# Computational notebook: an antibody Fv against a 5-methylcytosine-specific restriction enzyme

## Target, site and starting design

The target is 5-methylcytosine-specific restriction enzyme A from Bacillota, an enzyme of a kind that cuts DNA carrying methylated cytosine. The sequence used here may be only one domain of it.

Target sequence: MPNKDDFLKEIQKLLNGAKSKGASYIDINSGEVHRSLGGYPGKKHAMPSCCDAMYELMKDNDEIISAPQSGKGASLTIRYYI

The site combines several surfaces. Helical residues D52, Y55, E56 and L57 lead into a loop running from M58 to N61, which offers a lysine, K59, beside an acid, D60. Strand residues I64 and Y81 add greasy and aromatic surface, and the loop from A67 to K72 is mostly small or polar until it reaches the positive charge of K72. K19, on another helix, lies toward one edge.

The binder is an antibody Fv, a heavy-chain and a light-chain variable domain. Residues are numbered sequentially along each chain, not by an antibody scheme.

Starting design, heavy chain then light chain: VH: DVQLQESGPSLVKPSQTLSLTCSVTGDVAIDGNLSWIRKFPGNRLEYMGFVMYRGRTGYNPSLKSRISITRDTSKNQYYLDLNSVTTEDTATYYCANGRRQYWGQGTLVTVSA VL: DIVLTQSPATLSVTPGNSVSLSCRASQSIRFFVHWYQQKSHESPRLLIKYLDLRHSGIPSRFSGSGSGTDFTLSINSVETEDFGMYFCQQRLTIPSTFGGGTKLEIK

Structure prediction before any mutation:
């Protein structure tokens, strides 16, 4: 099961990849990130830790494209501007 | 690690332009966002605006006619210009990264004749 | 602009006791509330972001809670280094705004 540090590393990797491609932003979805690292979907998952990592990396100008009412769930999608 | 340092004049006359520099060391450029916040006498904080790595800015609407936030990527420096200042612009000015992990120490600017 | 009203303006506490600091928003800010500490002659220090996410290095005695328009910063077993100003911030709408602050002082 991935932990918050694993999610942080994956999201940073995605951000760095977008920067190297010259992208102006990247949309990252929590469900897709957790799936790529494994353990989701499933009875036990670390989706709250995935979402916490995504929020930790947000800046002033980044945008929440979608989120569940609680703010933490598989529908969380953040647009990170590069 | 990351260090932010504000610099500029401590005294500015009314109607002039207040100009400050935030010098950054470390990887704050990877964060890609630098913001200016000021604290008035009486402990009121005001978000002023940001500039991002690729130059996009966002300003507090109350300041939009007077504010400019820019950067020089070659110097890793960020600039605040506030035009037509009055005594009500007297405050301590801070720069901070987009994630608010790092703040400069703050610089007091007094606007007085 | 979204107005954040912090109460009380000043809170006196004996070290070892617990406190709760209130932040109320003029309209819903969902979970987009952040908390800062500022001690005399220091820069603000991020404590909590997005309602309840403690920033790295912040002691577990600090916690955030609430929803919508009513938010609380809780400090369990206040320590002498905790005295100072506390500010809430909303980052849902432009411009981002701060509360007027609560001063936590020794009783």
């Amino acid at each position: 099961m991935p932990n918050k540090d694993d999610f942080l590393k994956e999201i940073q990797k995605l951000l760095n990849g977008a920067k190297s491609k010259g992208a102006s932003y990247i949309d990252i979805n929590s469900g897709e990130v957790h799936r790529s690292l494994g353990g989701y979907p499933g009875k036990k998952h670390a989706m709250p830790s995935c979402c916490d990592a995504m929020y930790e990396l947000m800046k002033d100008n980044d945008e929440i494209i979608s989120a569940p009412q609680s703010g933490k769930g598989a529908s969380l999608t953040i647009r990170y501007y590069i | 690690d990351v260090q932010l340092q504000e610099s500029g004049p401590s005294l500015v006359k009314p109607s002039q332009t207040l100009s400050l520099t935030c010098s950054v060391t470390g990887d704050v450029a990877i964060d890609g966002n630098l913001s200016w916040i000021r604290k008035f006498p009486g402990n009121r904080l005001e978000y002023m605006g940001f500039v991002m790595y690729r130059g996009r800015t966002g300003y507090n609407p109350s300041l939009k006619s007077r504010i400019s936030i820019t950067r020089d990527t070659s110097k890793n420096q960020y600039y605040l210009d506030l035009n037509s200042v009055t005594t009500e612009d007297t405050a301590t000015y801070y720069c901070a990264n987009g994630r608010r992990q790092y703040w400069g120490q703050g610089t007091l600017v007094t606007v007085s004749a | 602009d979204i107005v954040l009203t912090q109460s009380p303006a000043t809170l006196s506490v004996t070290p070892g006791n617990s406190v709760s600091l209130s932040c109320r928003a003029s309209q819903s800010i969902r979970f987009f509330v952040h908390w800062y500490q500022q001690k005399s002659h220091e820069s603000p220090r991020l404590l909590i972001k997005y309602l309840d996410l403690r920033h790295s290095g912040i002691p577990s005695r600090f916690s955030g809670s609430g929803s919508g328009t009513d938010f609380t910063l809780s400090i369990n077993s206040v320590e002498t280094e905790d005295f100072g100003m506390y500010f809430c911030q909303q980052r849902l709408t432009i411009p981002s705004t701060f509360g007027g602050g609560t001063k936590l002082e020794i009783k």

In the starting model, heavy-chain R100 and light-chain R91 both form salt bridges with target D60. Light-chain F31 packs against Y55 and G71, while light-chain D52 pairs with K72. Each trial below makes one edit to the baseline, meaning the best design so far. Structures and outcomes alike are computed: they come from a model's judgment of the interface, and nothing has been measured in a laboratory.

## Trial 1: heavy-chain Y53R

This trial replaces the tyrosine at heavy-chain position 53, in CDR-H2, with arginine. The edit is favored by the calculation, by a plain margin, and R53 joins the baseline.

Y53 lies against target K19. R53 still lies against it, but now two positive charges sit close together, which ordinarily counts against a contact. The contacts therefore do not explain the gain.

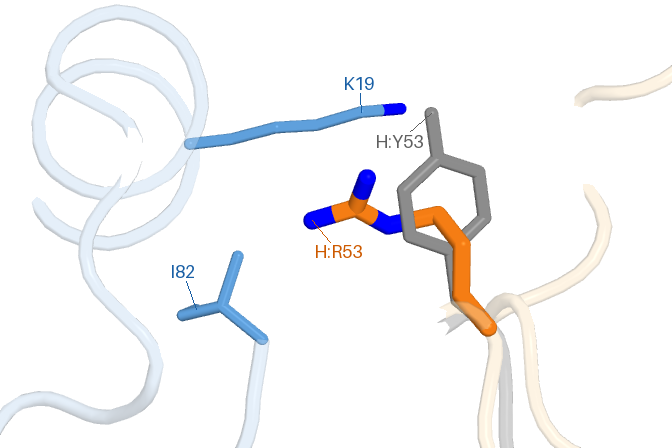
Close-up of heavy-chain Y53R, with the old side chain in gray, the new one in orange, and target residues K19 and I82 in blue. Only one of the repeated predictions is pictured each time, with dashes for its possible hydrogen bonds; the text goes by what most predictions agree on, which may be fewer bonds.

## Trial 2: heavy-chain N33Y

Here the asparagine at heavy-chain position 33, in CDR-H1, becomes tyrosine. The modelled interface deteriorates sharply, and N33 stays.

N33 packs against target K59 and hydrogen-bonds to N61. The model cannot place Y33 with confidence, so the fate of those contacts is unclear. Tyrosine is much larger than asparagine, and its bulk may be hard to accommodate here.

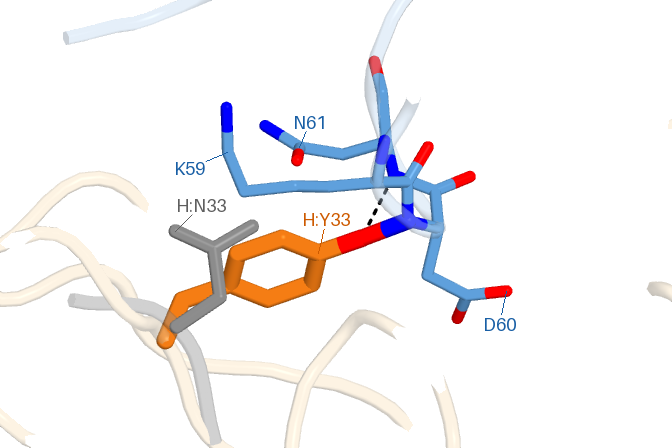
Close-up of heavy-chain N33Y in trial 2, with target residues K59, D60 and N61.

## Trial 3: heavy-chain R99N

The arginine at heavy-chain position 99, in CDR-H3, is exchanged for asparagine. The calculation strongly disfavors the edit, and the baseline keeps R99.

The R99 side chain hydrogen-bonds to the backbone of target L57 and packs against L57 and K59. N99 has no reliable modelled position. Asparagine is shorter and uncharged, so a likely reason is that it cannot replace the arginine's reach.

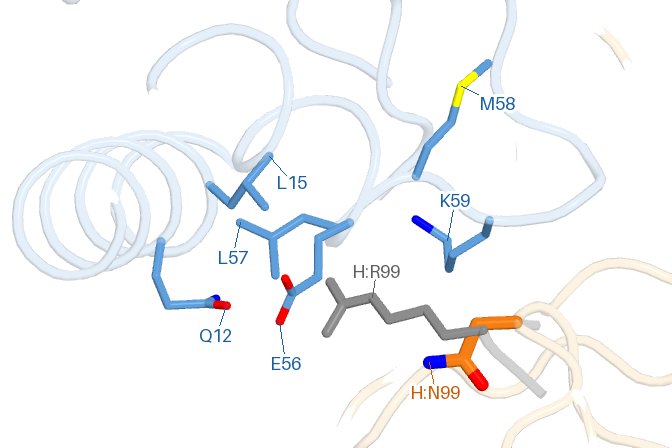
Close-up of heavy-chain R99N in trial 3, with target residues Q12, L15, E56, L57, M58 and K59.

## Trial 4: heavy-chain G32S

Glycine 32 of the heavy chain, in CDR-H1, becomes serine. The edit is disfavored, plainly though not drastically, and is not kept.

G32 has no steady contact with the target, and the new serine is not placed confidently. No lost contact accounts for the result. Serine does add a side chain where glycine has none, so a shortage of room is possible, but that remains a guess.

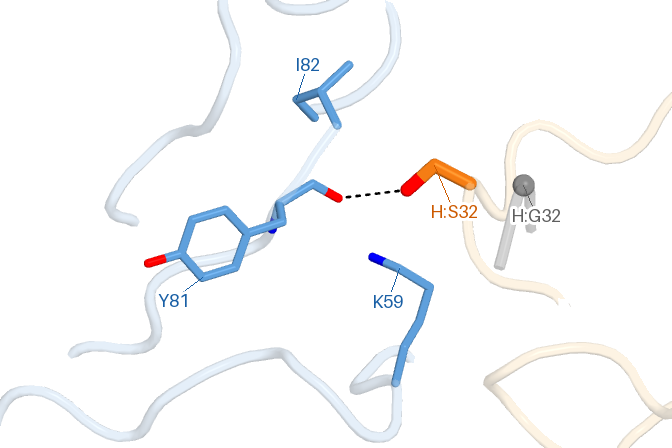
Close-up of heavy-chain G32S in trial 4, with target residues K59, Y81 and I82.

## Trial 5: light-chain R30E

On the light chain, the arginine at position 30, in CDR-L1, becomes glutamate. The modelled interface is plainly worse, and R30 remains.

R30 makes only slight contact with target A67 and P68, and E30 makes no steady contact at all. So little is lost that the reversal of charge, from positive to negative, may matter more than the missing touch.

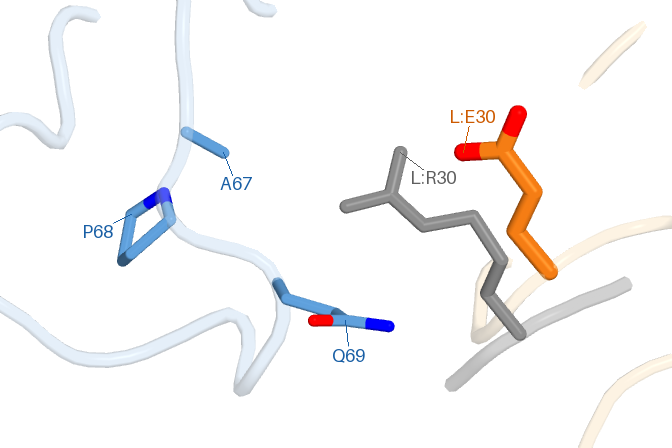
Close-up of light-chain R30E, with target residues A67, P68 and Q69.

## Trial 6: heavy-chain G98Q

Glycine 98 of the heavy chain, in CDR-H3, is replaced by glutamine. The calculation rates the result far below the baseline, so the glycine stays.

The backbone of G98 hydrogen-bonds to the backbone of target D60. With glutamine in its place, the model gives no dependable position for the residue. Glutamine brings a long side chain to a spot that had none, and crowding is a reasonable inference.

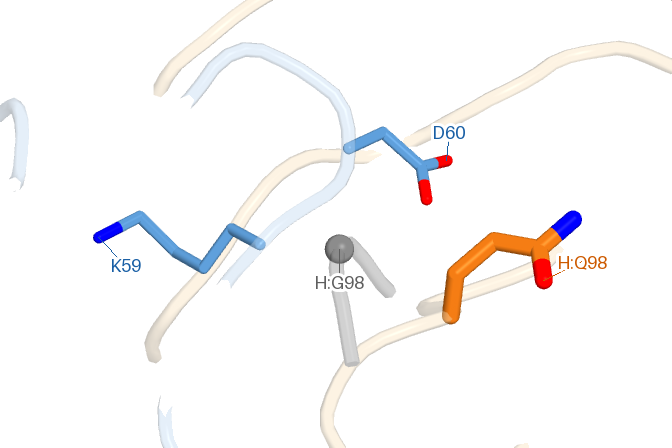
Close-up of heavy-chain G98Q, with target residues K59 and D60.

## Trial 7: light-chain F32K

The phenylalanine at light-chain position 32, in CDR-L1, becomes lysine. This edit is strongly favored by the calculation, and K32 joins R53 in the baseline.

F32 packs against target I64, whereas K32 only grazes it. Around the edit, light-chain Y50 now packs against I64, light-chain F31 reaches A67, and the side chain of light-chain K49 hydrogen-bonds to the backbone of Y55. Heavy-chain R53 no longer packs against K19. The gains among the neighbors may outweigh the lost phenylalanine contact, though the model does not show that they cause the improvement.

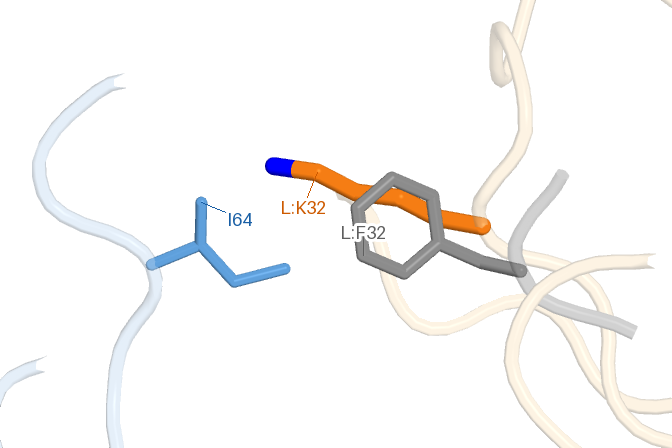
Close-up of light-chain F32K, with target residue I64.

## Trial 8: heavy-chain G32S

The glycine-to-serine edit in CDR-H1 is made again, now beside light-chain K32. It is heavily disfavored, and G32 is retained.

Neither residue touches the target steadily. Two contacts with target D60 appear, a hydrogen bond from heavy-chain S35 and packing by heavy-chain Y47, while light-chain K49 loses its hydrogen bond to the backbone of Y55. This mixed exchange does not explain so large a drop. The added side chain may still be the problem, but its effect is not visible in direct contacts.

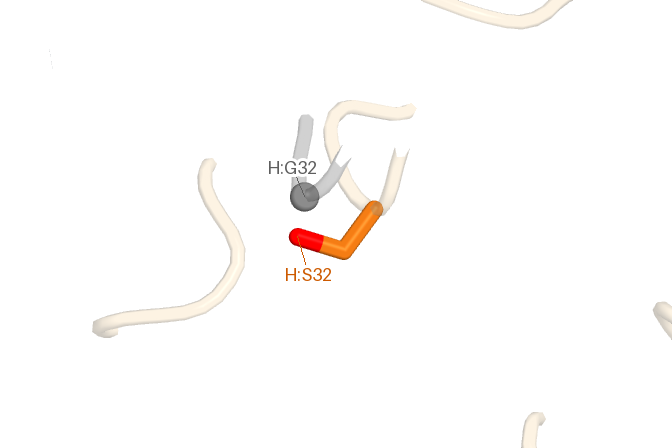
Close-up of heavy-chain G32S in trial 8, where no target residue is close enough to be drawn.

## Trial 9: heavy-chain R56I

Arginine 56 of the heavy chain, in CDR-H2, becomes isoleucine. The modelled interface deteriorates badly, and the arginine is kept.

R56 packs against target Y81. I56 has no confident placement, so its contacts cannot be read. The edit exchanges a charged, polar side chain for a greasy one, and that change of character may be what this position tolerates poorly.

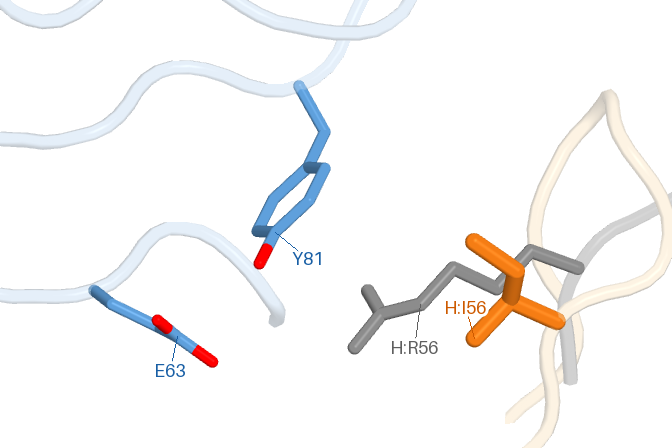
Close-up of heavy-chain R56I, with target residues E63 and Y81.

## Trial 10: heavy-chain N33Y

Tyrosine is placed again at heavy-chain position 33, this time on the baseline that carries K32. The outcome is once more far worse, and N33 stays.

This time the new residue is visible. Y33 keeps the packing against target K59 and N61 and the hydrogen bond to N61, then adds packing against Y81 and a hydrogen bond to that residue's backbone. More contact accompanies a poorer prediction, so the contacts do not explain the result. The larger side chain may carry a cost that this list of contacts does not capture.

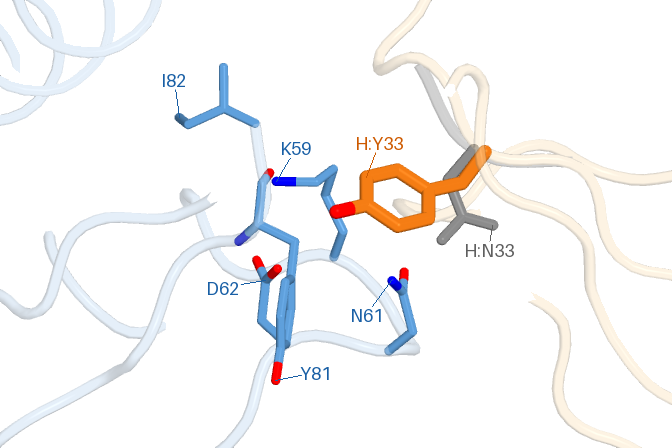
Close-up of heavy-chain N33Y in trial 10, with target residues K59, N61, D62, Y81 and I82.

## Trial 11: heavy-chain R99N

Asparagine is tried again at heavy-chain position 99, in CDR-H3. It is again strongly disfavored, and R99 remains in the baseline.

R99 holds the backbone of target L57 through its side chain and packs against L57 and K59; N99 merely brushes M58. Heavy-chain R100 also stops packing against D60, and light-chain K49 loses its hydrogen bond to the backbone of Y55. New hydrogen bonds from heavy-chain S35 to D60 and from heavy-chain R54 to the backbone of I82 do not rescue the prediction. The shorter, neutral side chain probably cannot do the arginine's work.

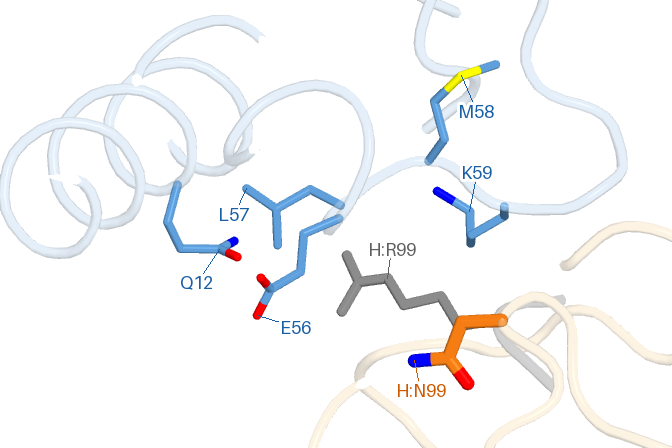
Close-up of heavy-chain R99N in trial 11, with target residues Q12, E56, L57, M58 and K59.

## Trial 12: heavy-chain F50I

The phenylalanine at heavy-chain position 50, in CDR-H2, becomes isoleucine. The prediction is plainly worse, and F50 is kept.

Both side chains pack against target N61, so the direct contact survives. Nearby, heavy-chain M52 no longer packs against Y81, nor heavy-chain R100 against D60, although S35 and R54 on the same chain gain hydrogen bonds to D60 and to the backbone of I82. Isoleucine is greasy but smaller and not aromatic, which suggests that the ring's size or character matters here.

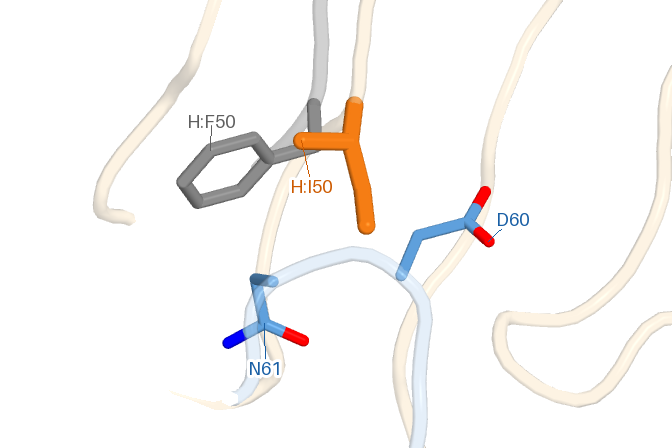
Close-up of heavy-chain F50I, with target residues D60 and N61.

## Trial 13: heavy-chain R56S

Heavy-chain position 56, in CDR-H2, is now changed from arginine to serine. The calculation sees essentially no difference, and the baseline is left unchanged.

R56 packs against target Y81, while S56 makes no steady contact. Elsewhere, heavy-chain S35 gains a hydrogen bond to D60, which may offset the loss. Compared with isoleucine at this position, the result suggests that losing the arginine is tolerable when the replacement is small and polar.

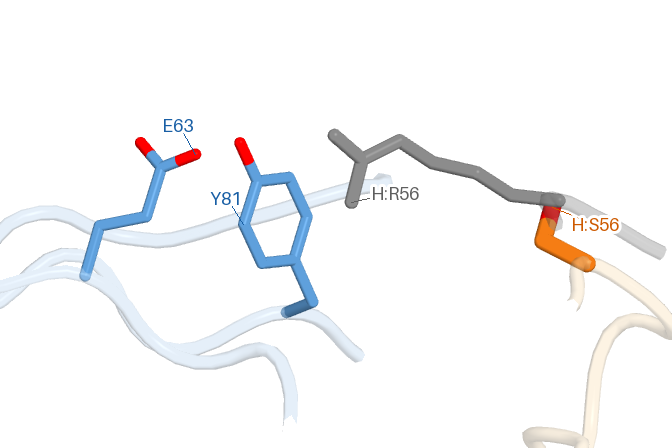
Close-up of heavy-chain R56S, with target residues E63 and Y81.

## Trial 14: heavy-chain D31S

The aspartate at heavy-chain position 31, in CDR-H1, becomes serine. The edit is disfavored by a plain margin, so D31 stays.

D31 packs against target K59; S31 has no steady contact. New contacts to D60 from heavy-chain S35 and Y47 do not make up the difference. Aspartate's negative charge suits a neighboring lysine, and neutral serine gives that up, which is a likely reason for the decline.

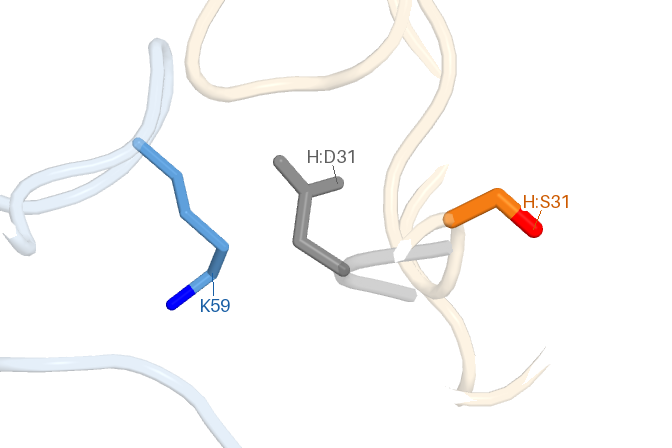
Close-up of heavy-chain D31S, with target residue K59.

## Trial 15: light-chain R30S

Light-chain position 30, in CDR-L1, is changed from arginine to serine. The modelled interface is about as good as before, and R30 is retained.

In this baseline the R30 side chain hydrogen-bonds to the backbone of target A67 and P68. S30 only skims Q69, yet the prediction hardly moves. Those hydrogen bonds therefore seem to add little, and the poorer showing of glutamate here fits an objection to negative charge better than a need for arginine.

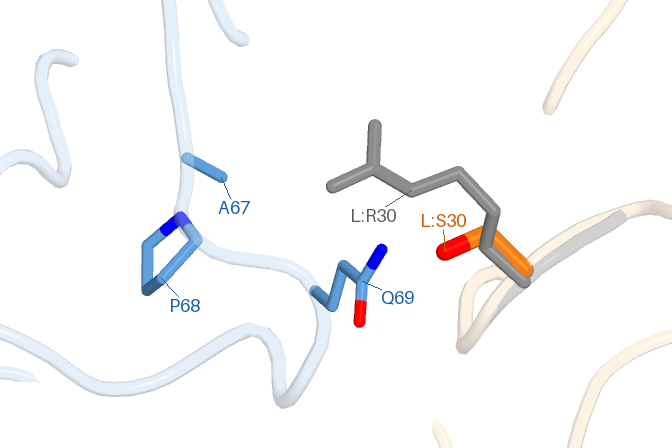
Close-up of light-chain R30S, with target residues A67, P68 and Q69.

## Trial 16: light-chain F31I

The phenylalanine at light-chain position 31, in CDR-L1, becomes isoleucine. The calculation turns strongly against the design, and F31 is kept.

F31 packs against target Y55, I64, A67, S70 and G71, but I31 reaches only Y55 and G71. Light-chain K32 moves onto I64 and heavy-chain S35 bonds to D60, while heavy-chain R100 loses packing against D60 and light-chain K49 loses the backbone of Y55. The smaller, non-aromatic side chain probably covers too little of this surface.

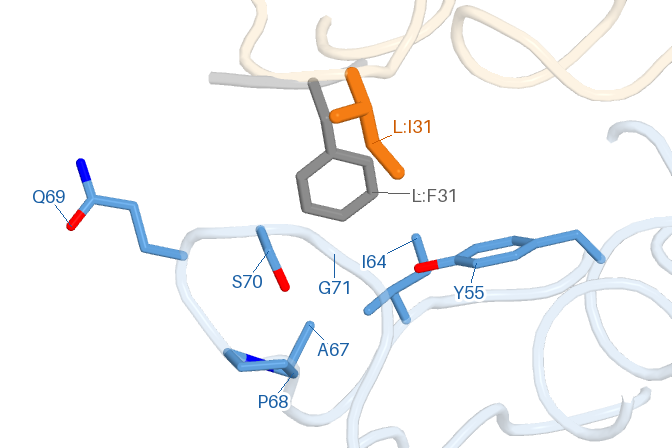
Close-up of light-chain F31I, with target residues Y55, I64, A67, P68, Q69, S70 and G71.

## Trial 17: light-chain D52N

The aspartate at light-chain position 52, in CDR-L2, becomes asparagine. The prediction is practically level with the baseline, and D52 stays.

D52 forms a salt bridge with target K72, and N52 replaces it with a hydrogen bond. A polar partner for the lysine is preserved, which may be why losing the charge costs so little.

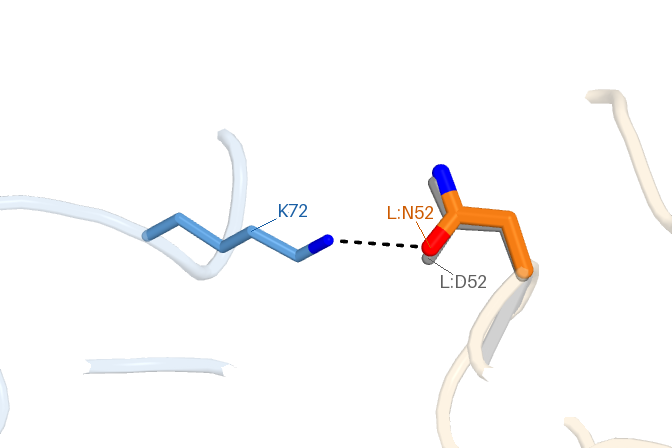
Close-up of light-chain D52N, with target residue K72.

## Trial 18: light-chain Y50F

The tyrosine at light-chain position 50, in CDR-L2, becomes phenylalanine. The calculation finds the two designs nearly equal, and Y50 is retained.

Both residues pack against target Y55, M58 and I64. The edit removes a hydroxyl and keeps the ring, so the ring appears to supply most of what this position contributes.

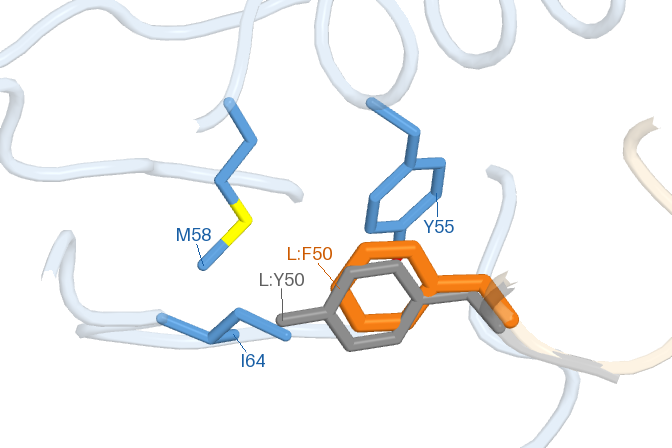
Close-up of light-chain Y50F, with target residues Y55, M58 and I64.

## The final design

The overall best design carries two edits, heavy-chain Y53R and light-chain F32K. It is predicted to be far better than the start, with a modelled interface of moderate confidence.

Final design, heavy chain then light chain: VH: DVQLQESGPSLVKPSQTLSLTCSVTGDVAIDGNLSWIRKFPGNRLEYMGFVMRRGRTGYNPSLKSRISITRDTSKNQYYLDLNSVTTEDTATYYCANGRRQYWGQGTLVTVSA VL: DIVLTQSPATLSVTPGNSVSLSCRASQSIRFKVHWYQQKSHESPRLLIKYLDLRHSGIPSRFSGSGSGTDFTLSINSVETEDFGMYFCQQRLTIPSTFGGGTKLEIK

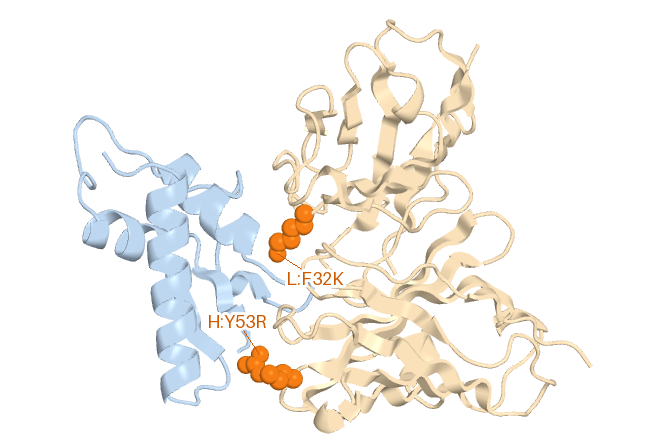
The whole final complex, with the target in pale blue, the binder in pale orange, and the side chains that differ from the start as orange spheres.

## What this target wants from a binder

The predictions favor a broad aromatic surface on the light chain. Phenylalanine at position 31 covers Y55, I64 and the A67 to G71 loop, and isoleucine is a poor substitute. Position 50 also uses a ring, with or without a hydroxyl. On the heavy chain, F50 is preferred to isoleucine beside N61.

Around the M58 to N61 loop, charge and length appear to matter. Heavy-chain R99 reaches the backbone of L57, and asparagine fails there in both settings tried. Heavy-chain D31 suits K59 better than serine does. Heavy-chain R100 and light-chain R91 pair with acidic D60 in the final model; neither was varied, so keeping them is sensible but untested.

Small residues deserve equal care. The predictions favor glycine at heavy-chain positions 32 and 98, where serine and glutamine respectively do poorly, and asparagine over tyrosine at heavy-chain position 33, even when tyrosine gains contacts. Extra contact is not a reliable sign of a better design here.

Other positions leave some freedom. Light-chain position 52 accepts aspartate or asparagine opposite K72. Light-chain position 30 accepts arginine or serine, but glutamate is best avoided. Heavy-chain position 56 accepts arginine or serine, but not isoleucine.

The two favored edits both introduce positive charge, at heavy-chain position 53 and light-chain position 32. Each is favored when made alone on its baseline, but the contacts do not establish why, and R53 even sits near the like charge of K19. They are better treated as results specific to these positions than as a general rule to add positive charge.